Side-chain swaps in a minibinder for a MarR family regulator

The target was a MarR family transcriptional regulator from Hyphomicrobiales, possibly a single domain of it.

Target sequence: MPRHLDPDTFGFIIGDLSRLMRAEMERRIAQAGLSVTPAEGRTLANIARIGCVRQNVLAERMGLEAMTLSTYLDRLEARGLVSRKPDPADRRAKLVDLTPAADAVLDHVRRISEQLRADLSRGMPQARWGQLLEELKQIRADLAAMRSQAGDRPA

Starting binder sequence: PSEELIEILREILRLLRAGRLTAEERREARELVSRAYRRVMETKEPNAEEIVALANAVQDELFKFE

The two are predicted to dock like this:
């Protein structure tokens, strides 16, 4: 008899999808010949998603070490794609935002992302894909709420 | 004006801590945090330290839902 662990639990599927989506986006960004690396493109996309953000919070959201993100941001700032300013409320922190120059790179990254989505949904009616997305959004909201309550109740 | 932004950020923070914002209102609060940071980054704001301290607190609360 096989071991008593389902290889296709929701958790395993989500983890696999996250890894595979990132790998495929990185491959497509590299093939597109953008002026940024895949990691830099992912960094710009995350700032665009979050808005202006503290650098340490951005690193946490991206799952990056602080020094790794700092290196990416140094390169992006040198090229005029991001701007940074010391956080006046916390001198150990910096605020990070996009500049208008990032718009062209982000437009290209968005087109690549939409092409990948279109490839993934090719065999599925658009309404069904829309329903799937709404259900995943609800799961995300429910999980976030569970985590917020757990954080308010120490173990 | 600087004091109006501070009052709005305080109210949003209170409502977030009370669990009183909808998902749409949390998205709007995220936009407000970004505008508050940008205002401080791009201008000489009176009370910049308090504005950013409040924006930081709101951002921390918002990330609990993400």
């Amino acid at each position: 008899m096989p071991r008593h662990l389902d290889p296709d639990t929701f958790g395993f599927i989500i983890g696999d999808l996250s890894r595979l989506m990132r790998a495929e986006m990185e491959r497509r960004i590299a093939q597109a010949g953008l002026s940024v690396t895949p990691a830099e493109g992912r960094t710009l996309a995350n700032i665009a998603r979050i808005g202006c953000v503290r650098q340490n919070v951005l690193a946490e959201r991206m799952g990056l070490e602080a020094m790794t993100l700092s290196t990416y941001l140094d390169r992006l700032e040198a090229r005029g794609l991001v701007s940074r300013k010391p956080d006046p409320a916390d001198r150990r922190a910096k605020l990070v935002d996009l500049t208008p120059a990032a718009d062209a790179v982000l437009d290209h990254v968005r087109r690549i992302s939409e092409q990948l989505r279109a490839d993934l949904s090719r065999g599925m009616p658009q309404a069904r894909w829309g329903q799937l997305l709404e259900e995943l959004k609800q799961i995300r909201a429910d999980l976030a709420a569970m985590r917020s309550q757990a954080g308010d109740r120490p173990a | 004006p600087s004091e109006e932004l501070i009052e709005i950020l305080r109210e949003i923070l209170r409502l977030l801590r009370a669990g009183r914002l909808t998902a749409e209102e949390r998205r709007e609060a995220r936009e407000l945090v970004s505008r508050a940071y940008r205002r401080v980054m791009e201008t000489k704001e009176p009370n910049a330290e308090e504005i950013v301290a409040l924006a930081n607190a709101v951002q921390d609360e918002l990330f609990k839902f993400e």

All structures and binding effects described here were predicted by computer, and none is an experimental finding.

The first round made Ala48→Arg and Phe63→Tyr in helix 3 of the starting binder, which served as the template. This variant was predicted to be a weaker binder. Arg48 lay against target Pro88, which alanine had only grazed. Phe63 had rested on target Ile50, Val57 and Arg61, whereas the more polar tyrosine kept only Arg61. Binder Tyr37 also lost touch with target Val53. Either swap could have been responsible, and neither was kept.

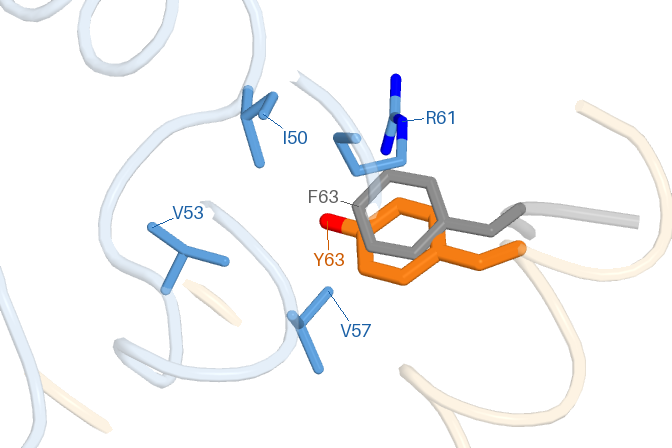
Phe63→Tyr near target Ile50, Val53, Val57 and Arg61, with the old side chain in gray, the new one in orange and target residues in blue. Only one of the repeated predictions is pictured each time, with dashes for its possible hydrogen bonds; the text follows the consensus of the predictions, so the two can differ.

As for Glu49→Gly in helix 3 and Glu66→Ile at the binder's C-terminus, the design ended up binding worse in the model. Glu49 had packed against target Ala89, which glycine hardly reached. Glu66 had formed a salt bridge with target Arg61, a pairing that uncharged isoleucine cannot make. Losing that bridge and placing flexible glycine in a helix were both plausible costs. The template stayed as it was.

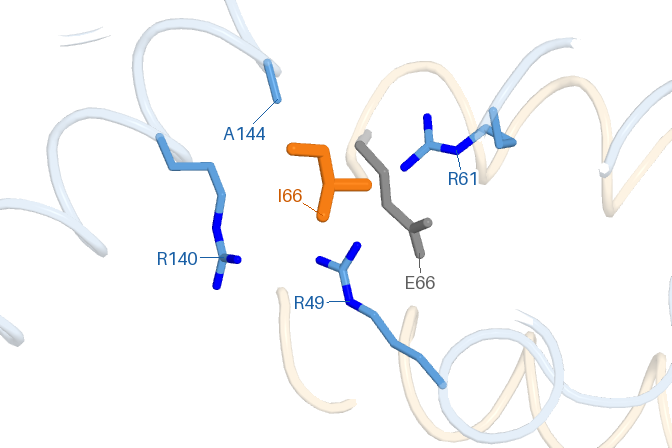
Glu66→Ile with target Arg49, Arg61, Arg140 and Ala144.

With Gln59→Val and Phe65→Trp introduced in helix 3, predicted affinity held steady. Gln59 had touched target Val53 and hydrogen-bonded to target Arg54, while valine leaned on target Val57 instead. The larger ring of Trp65 settled against target Ser148, where phenylalanine had only brushed Ala144. New packing may have offset the lost hydrogen bond, but the swaps were not adopted.

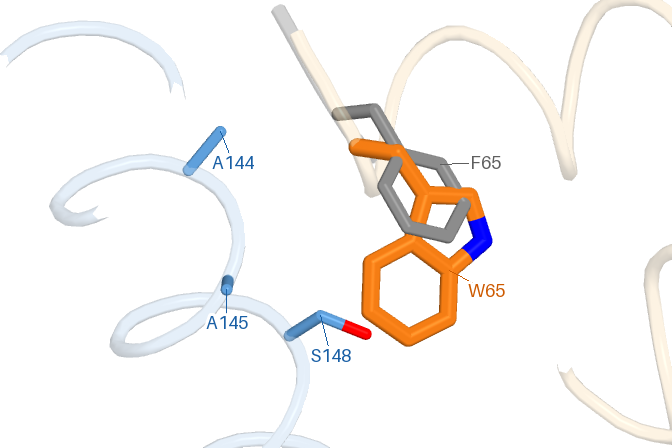
Phe65→Trp with target Ala144, Ala145 and Ser148.

The binder with Met41→Ala in helix 2 and Lys64→Ile in helix 3 was a weaker predicted hit than the template. Met41 had stretched across target Arg84, Lys85, Leu95 and Asp97, its long, flexible side chain suiting that strand surface. Alanine scarcely reached Lys85, and binder Val40 lost its backbone hydrogen bond to the same residue. Ile64 gained packing on target Ser148, Arg153 and Pro154, apparently too little to compensate. Both swaps were dropped.

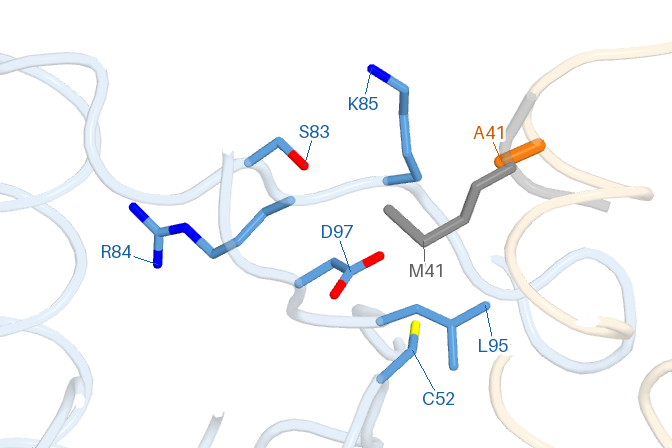
Met41→Ala with target Cys52, Ser83, Arg84, Lys85, Leu95 and Asp97.

The next round made Phe63→Tyr alone, and the variant was predicted to bind as effectively as the template. Tyrosine again kept target Arg61 while giving up Ile50 and Val57, so that hydrophobic packing seemed dispensable. This suggested that the first round's decline came from Ala48→Arg or from the combination. The template was unchanged.

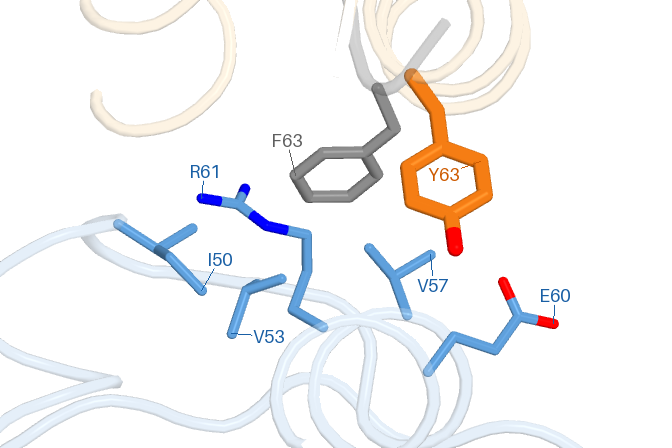
Phe63→Tyr with target Ile50, Val53, Val57, Glu60 and Arg61.

As for Val52→Phe in helix 3 and Glu66→Asp at the C-terminus, modelled binding became worse. Asp66 preserved the salt bridge with target Arg61. Binder Val52 had sat on target Pro88 and Ala89, and phenylalanine spread over Asp87, Pro88 and Leu95. Meanwhile, binder Val40 lost its backbone bond to target Lys85, and binder Met41 left target Arg84. The bulky ring may have displaced helix 2, although its effect was not isolated. Neither swap was retained.

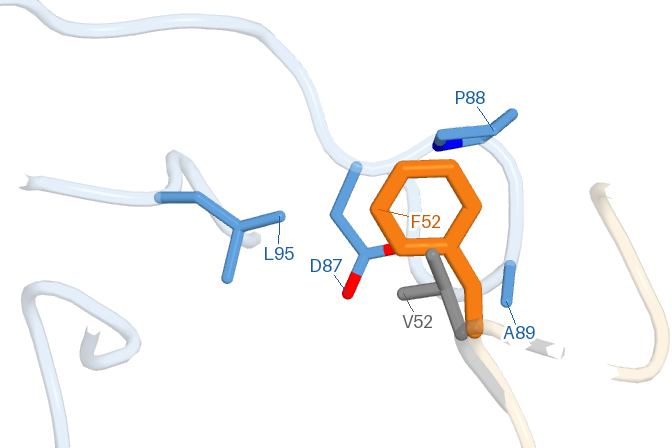
Val52→Phe with target Asp87, Pro88, Ala89 and Leu95.

With Ser34→Arg in helix 2 and Gln59→Arg in helix 3, predicted affinity fell sharply. Little Ser34 had nestled against target Gly51 and hydrogen-bonded to the backbone of target Cys52, while Gln59 had bonded to target Arg54. The variant could not be placed reliably on the target, so its contacts were unknown. Crowding at position 34 or repulsion from Arg54 might explain the rejected pair.

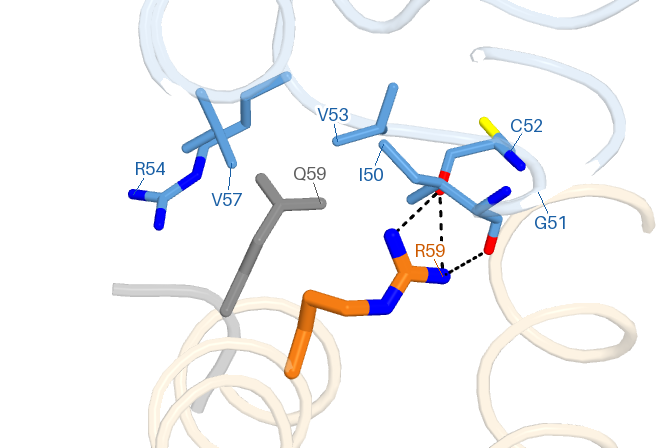
Gln59→Arg with target Ile50, Gly51, Cys52, Val53, Arg54 and Val57.

The binder with Glu49→Ser alone was a weaker hit than the template in the predictions. Serine traded packing on target Ala89 for a hydrogen bond to the backbone of target Pro88. The contacts did not clearly explain the decline, though serine, like glycine, supports a helix less well than glutamate does. The swap was discarded.

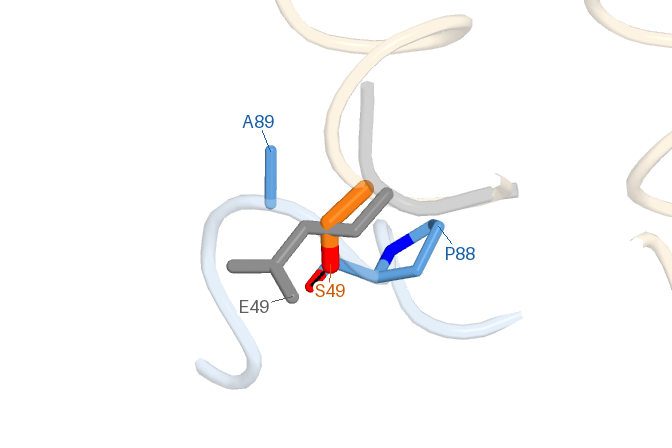
Glu49→Ser with target Pro88 and Ala89.

As a variant of the template, Asp60→Lys in helix 3 was predicted to be a far weaker binder. Asp60 had formed a salt bridge with target Arg54, and lysine found no stable partner. Binder Asn56 and Gln59 also lost their hydrogen bonds to Arg54. Farther along, binder Lys64 paired with target Asp152, but binder Glu61 came close to that same negative charge. This single swap suggested that the acid held together a whole polar network around Arg54, and Asp60 stayed.

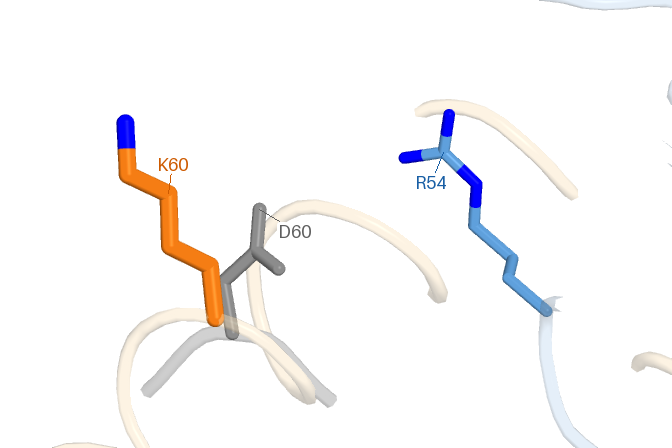
Asp60→Lys with target Arg54.

As for Asn56→Asp and Asp60→Met, both in helix 3, the binder ended up with worse predicted binding. Asn56 had hydrogen-bonded to target Asp87 through its side chain and to target Arg54 through its backbone. Asp56 replaced these bonds with a salt bridge to Arg54, while Met60 made no lasting contact. Moving the acid by a helical turn thus seemed a poor substitute for the original arrangement, perhaps because Asp87 prefers a hydrogen-bond donor to another acid. The template was kept.

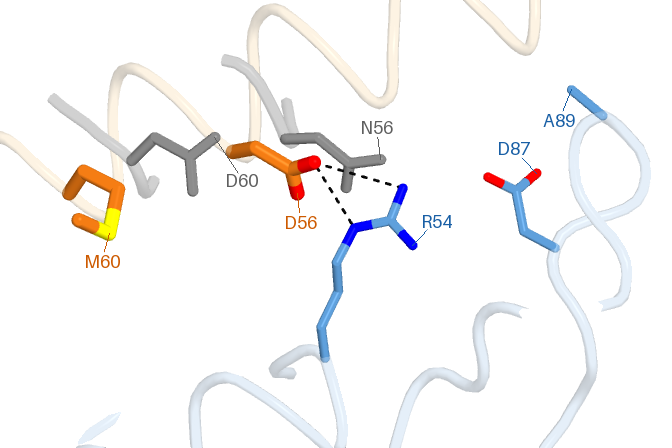
Asn56→Asp and Asp60→Met with target Arg54, Asp87 and Ala89.

With Asn56→Phe and Phe65→Leu introduced in helix 3, computed affinity fell. Phe56 packed against target Arg54 and Val57 but made neither of asparagine's hydrogen bonds, and binder Gln59 lost its bond to Arg54 too. Leu65, like the phenylalanine before it, only skimmed the target. The disrupted polar network was therefore the likelier cause, and neither swap was carried forward.

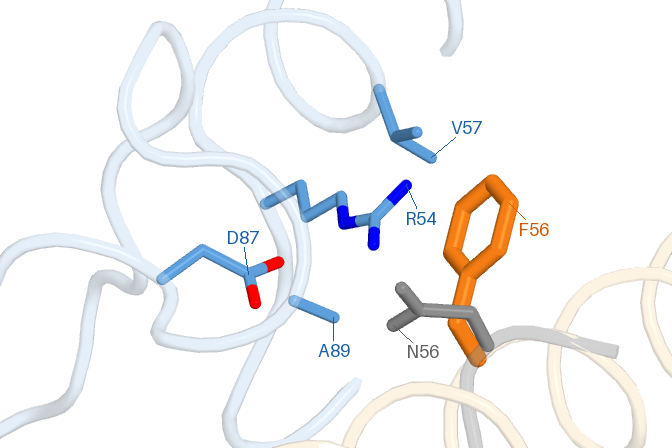
Asn56→Phe with target Arg54, Val57, Asp87 and Ala89.

The binder with Val52→Leu and Lys64→Met in helix 3 was a weaker modelled hit than the template. Leu52 kept target Pro88 but lost Ala89, and Met64 remained at the fringe, near target Arg153. Binder Val40 lost both its packing on Pro88 and its backbone bond to target Lys85. As with phenylalanine, a larger residue at binder position 52 appeared to disturb its neighbours. The pair was set aside.

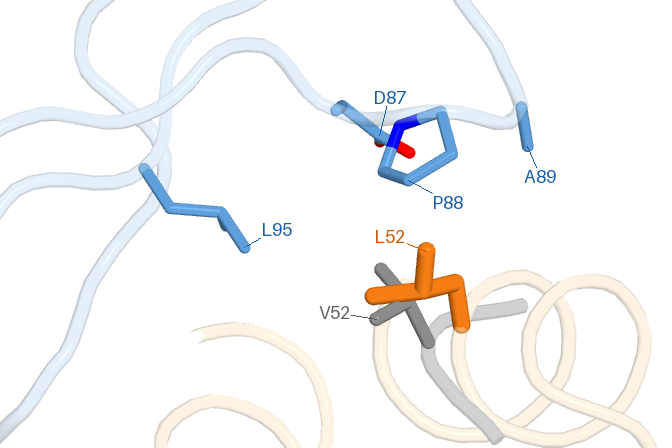
Val52→Leu with target Asp87, Pro88, Ala89 and Leu95.

The variant carrying Phe63→Val alone was predicted to be a stronger binder than the template. Valine only grazed target Val57, giving up the ring's packing there and on Ile50 and Arg61. Elsewhere, binder Met41 gained contact with target Cys52, while binder Arg38 stopped packing on target Asp97. The local contacts did not explain the gain, but removing bulk may have let the helices settle differently, which tyrosine would not have allowed. This design became the template.

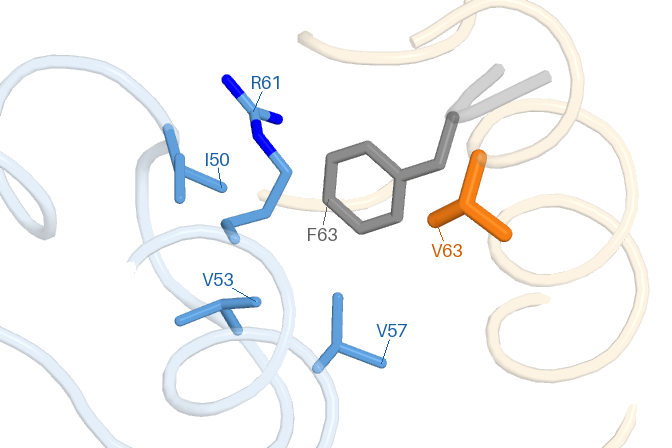
Phe63→Val with target Ile50, Val53, Val57 and Arg61.

As for Glu49→Lys and Val52→Ala in helix 3, the binder ended up binding better than the new template in the model. Both old side chains had rested on target Pro88 and Ala89. Lys49 hardly reached them, and Ala52 kept only Pro88. In helix 2, however, binder Val40 gained target Leu95 and binder Arg38 regained its packing on target Asp97. A smaller residue at 52 may have allowed a closer fit, and lysine suits a helix, but their contributions could not be separated. Both swaps joined Val63 in the template.

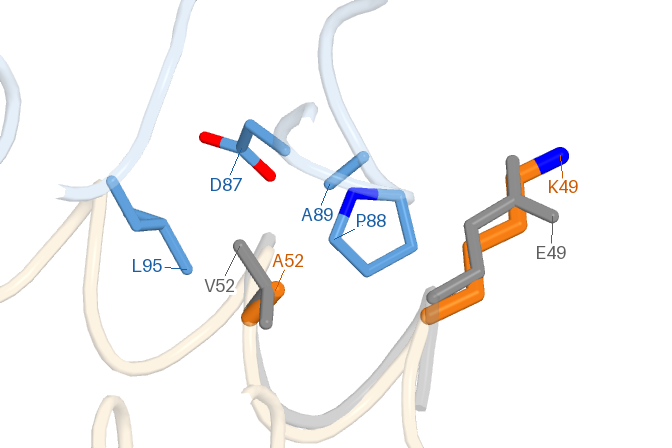
Val52→Ala and Glu49→Lys with target Asp87, Pro88, Ala89 and Leu95.

With Gln59→Pro introduced, predicted affinity dropped steeply. In this template, Gln59 had hydrogen-bonded to target Arg54 and packed on Arg54 and Val57, whereas proline held no consistent contact. Binder Tyr37 lost its own hydrogen bond to Arg54, and binder Arg38 and Met41 no longer packed on target Asp97. Since valine had been tolerated here in an earlier pair, distortion of helix 3 by proline probably mattered more than the missing amide. Gln59 was retained.

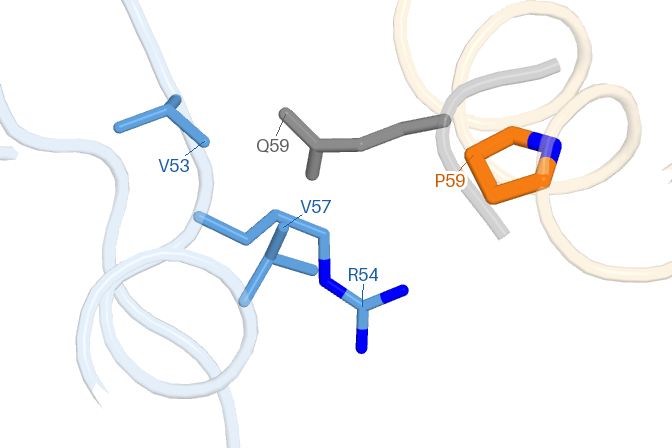
Gln59→Pro with target Val53, Arg54 and Val57.

The binder with Ala52→Leu and Phe65→Trp in helix 3 was a much weaker predicted hit than the template. Leucine touched target Pro88, just as alanine had. Phe65 had by now come to rest on target Ala144 and Ser148, and tryptophan shifted to Ala144 and Ala145. Binder Tyr37 lost its packing on target Val53 and its bond to target Arg54. Trp65 had appeared earlier without a net loss, so bulk at position 52 was the stronger suspect, though unproven. Neither swap was kept.

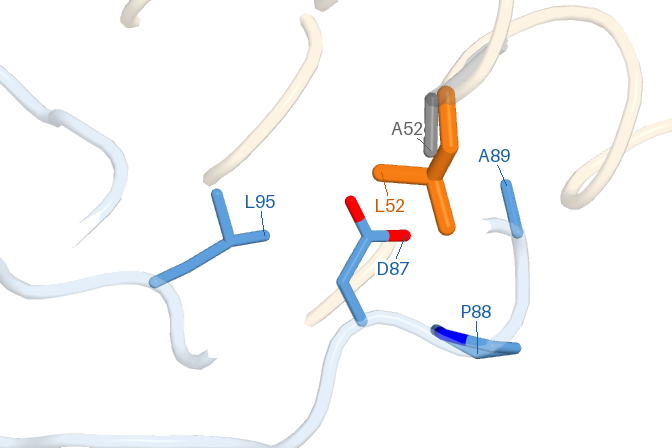
Ala52→Leu with target Asp87, Pro88, Ala89 and Leu95.

As a variant of the template, Tyr37→Lys with Val40→Ala in helix 2 was expected to be a far weaker binder. Tyr37 had covered target Cys52, Val53 and Leu95 while hydrogen-bonding to Arg54. Lysine still reached Cys52 and Leu95, but brought a positive charge close to Arg54. Ala40 barely met target Pro88, having lost valine's packing on Pro88 and Leu95 and the backbone bond to target Lys85. Repulsion and thinner packing probably both contributed, and the template stood.

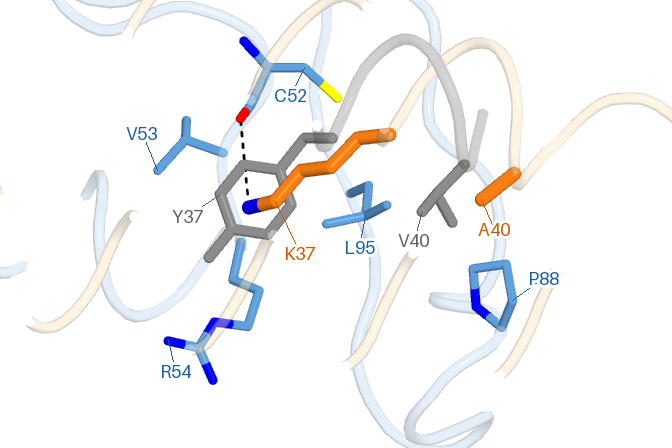
Tyr37→Lys and Val40→Ala with target Cys52, Val53, Arg54, Pro88 and Leu95.

The best design overall carried Glu49→Lys, Val52→Ala and Phe63→Val. It was predicted to bind far better than the starting binder, with a confidently modelled interface.

Final binder sequence: PSEELIEILREILRLLRAGRLTAEERREARELVSRAYRRVMETKEPNAKEIAALANAVQDELVKFE

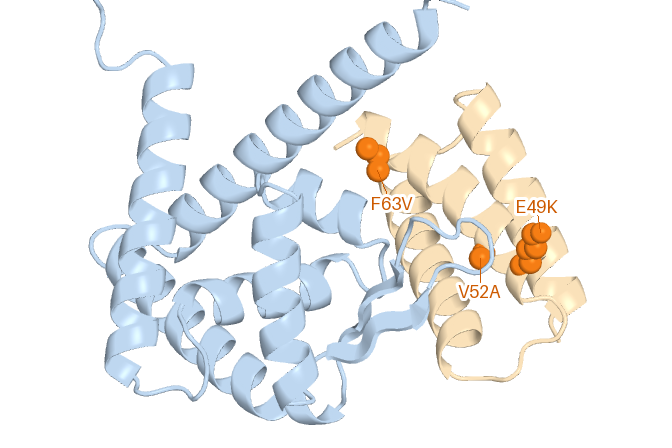
The whole final complex, with the target in pale blue, the binder in pale orange and the side chains that differ from the start as orange spheres.

For this target, the predictions favored a polar network around its Arg54: an acid at binder position 60, asparagine at 56 also reaching target Asp87, and hydrogen bonds from binder Tyr37 and Gln59, the latter apparently more replaceable. They also favored close packing from helix 2, with a small polar residue at 34 against target Gly51 and Cys52, and an aromatic ring at 37, valine at 40 and a long hydrophobic side chain at 41 around target Leu95. Salt bridges from binder Arg38, Lys64 and Glu66 to target Asp97, Asp152 and Arg61, respectively, completed the interface, along with binder Phe65 on target Ala144 and Ser148. Support for many of these positions came only from paired swaps or modelled contacts.

Smaller side chains were favored at binder positions 52 and 63, and a helix-friendly residue at 49. The predictions argued against positive charge facing target Arg54, bulk at binder position 52, trimming binder Val40 or Met41, and proline within helix 3.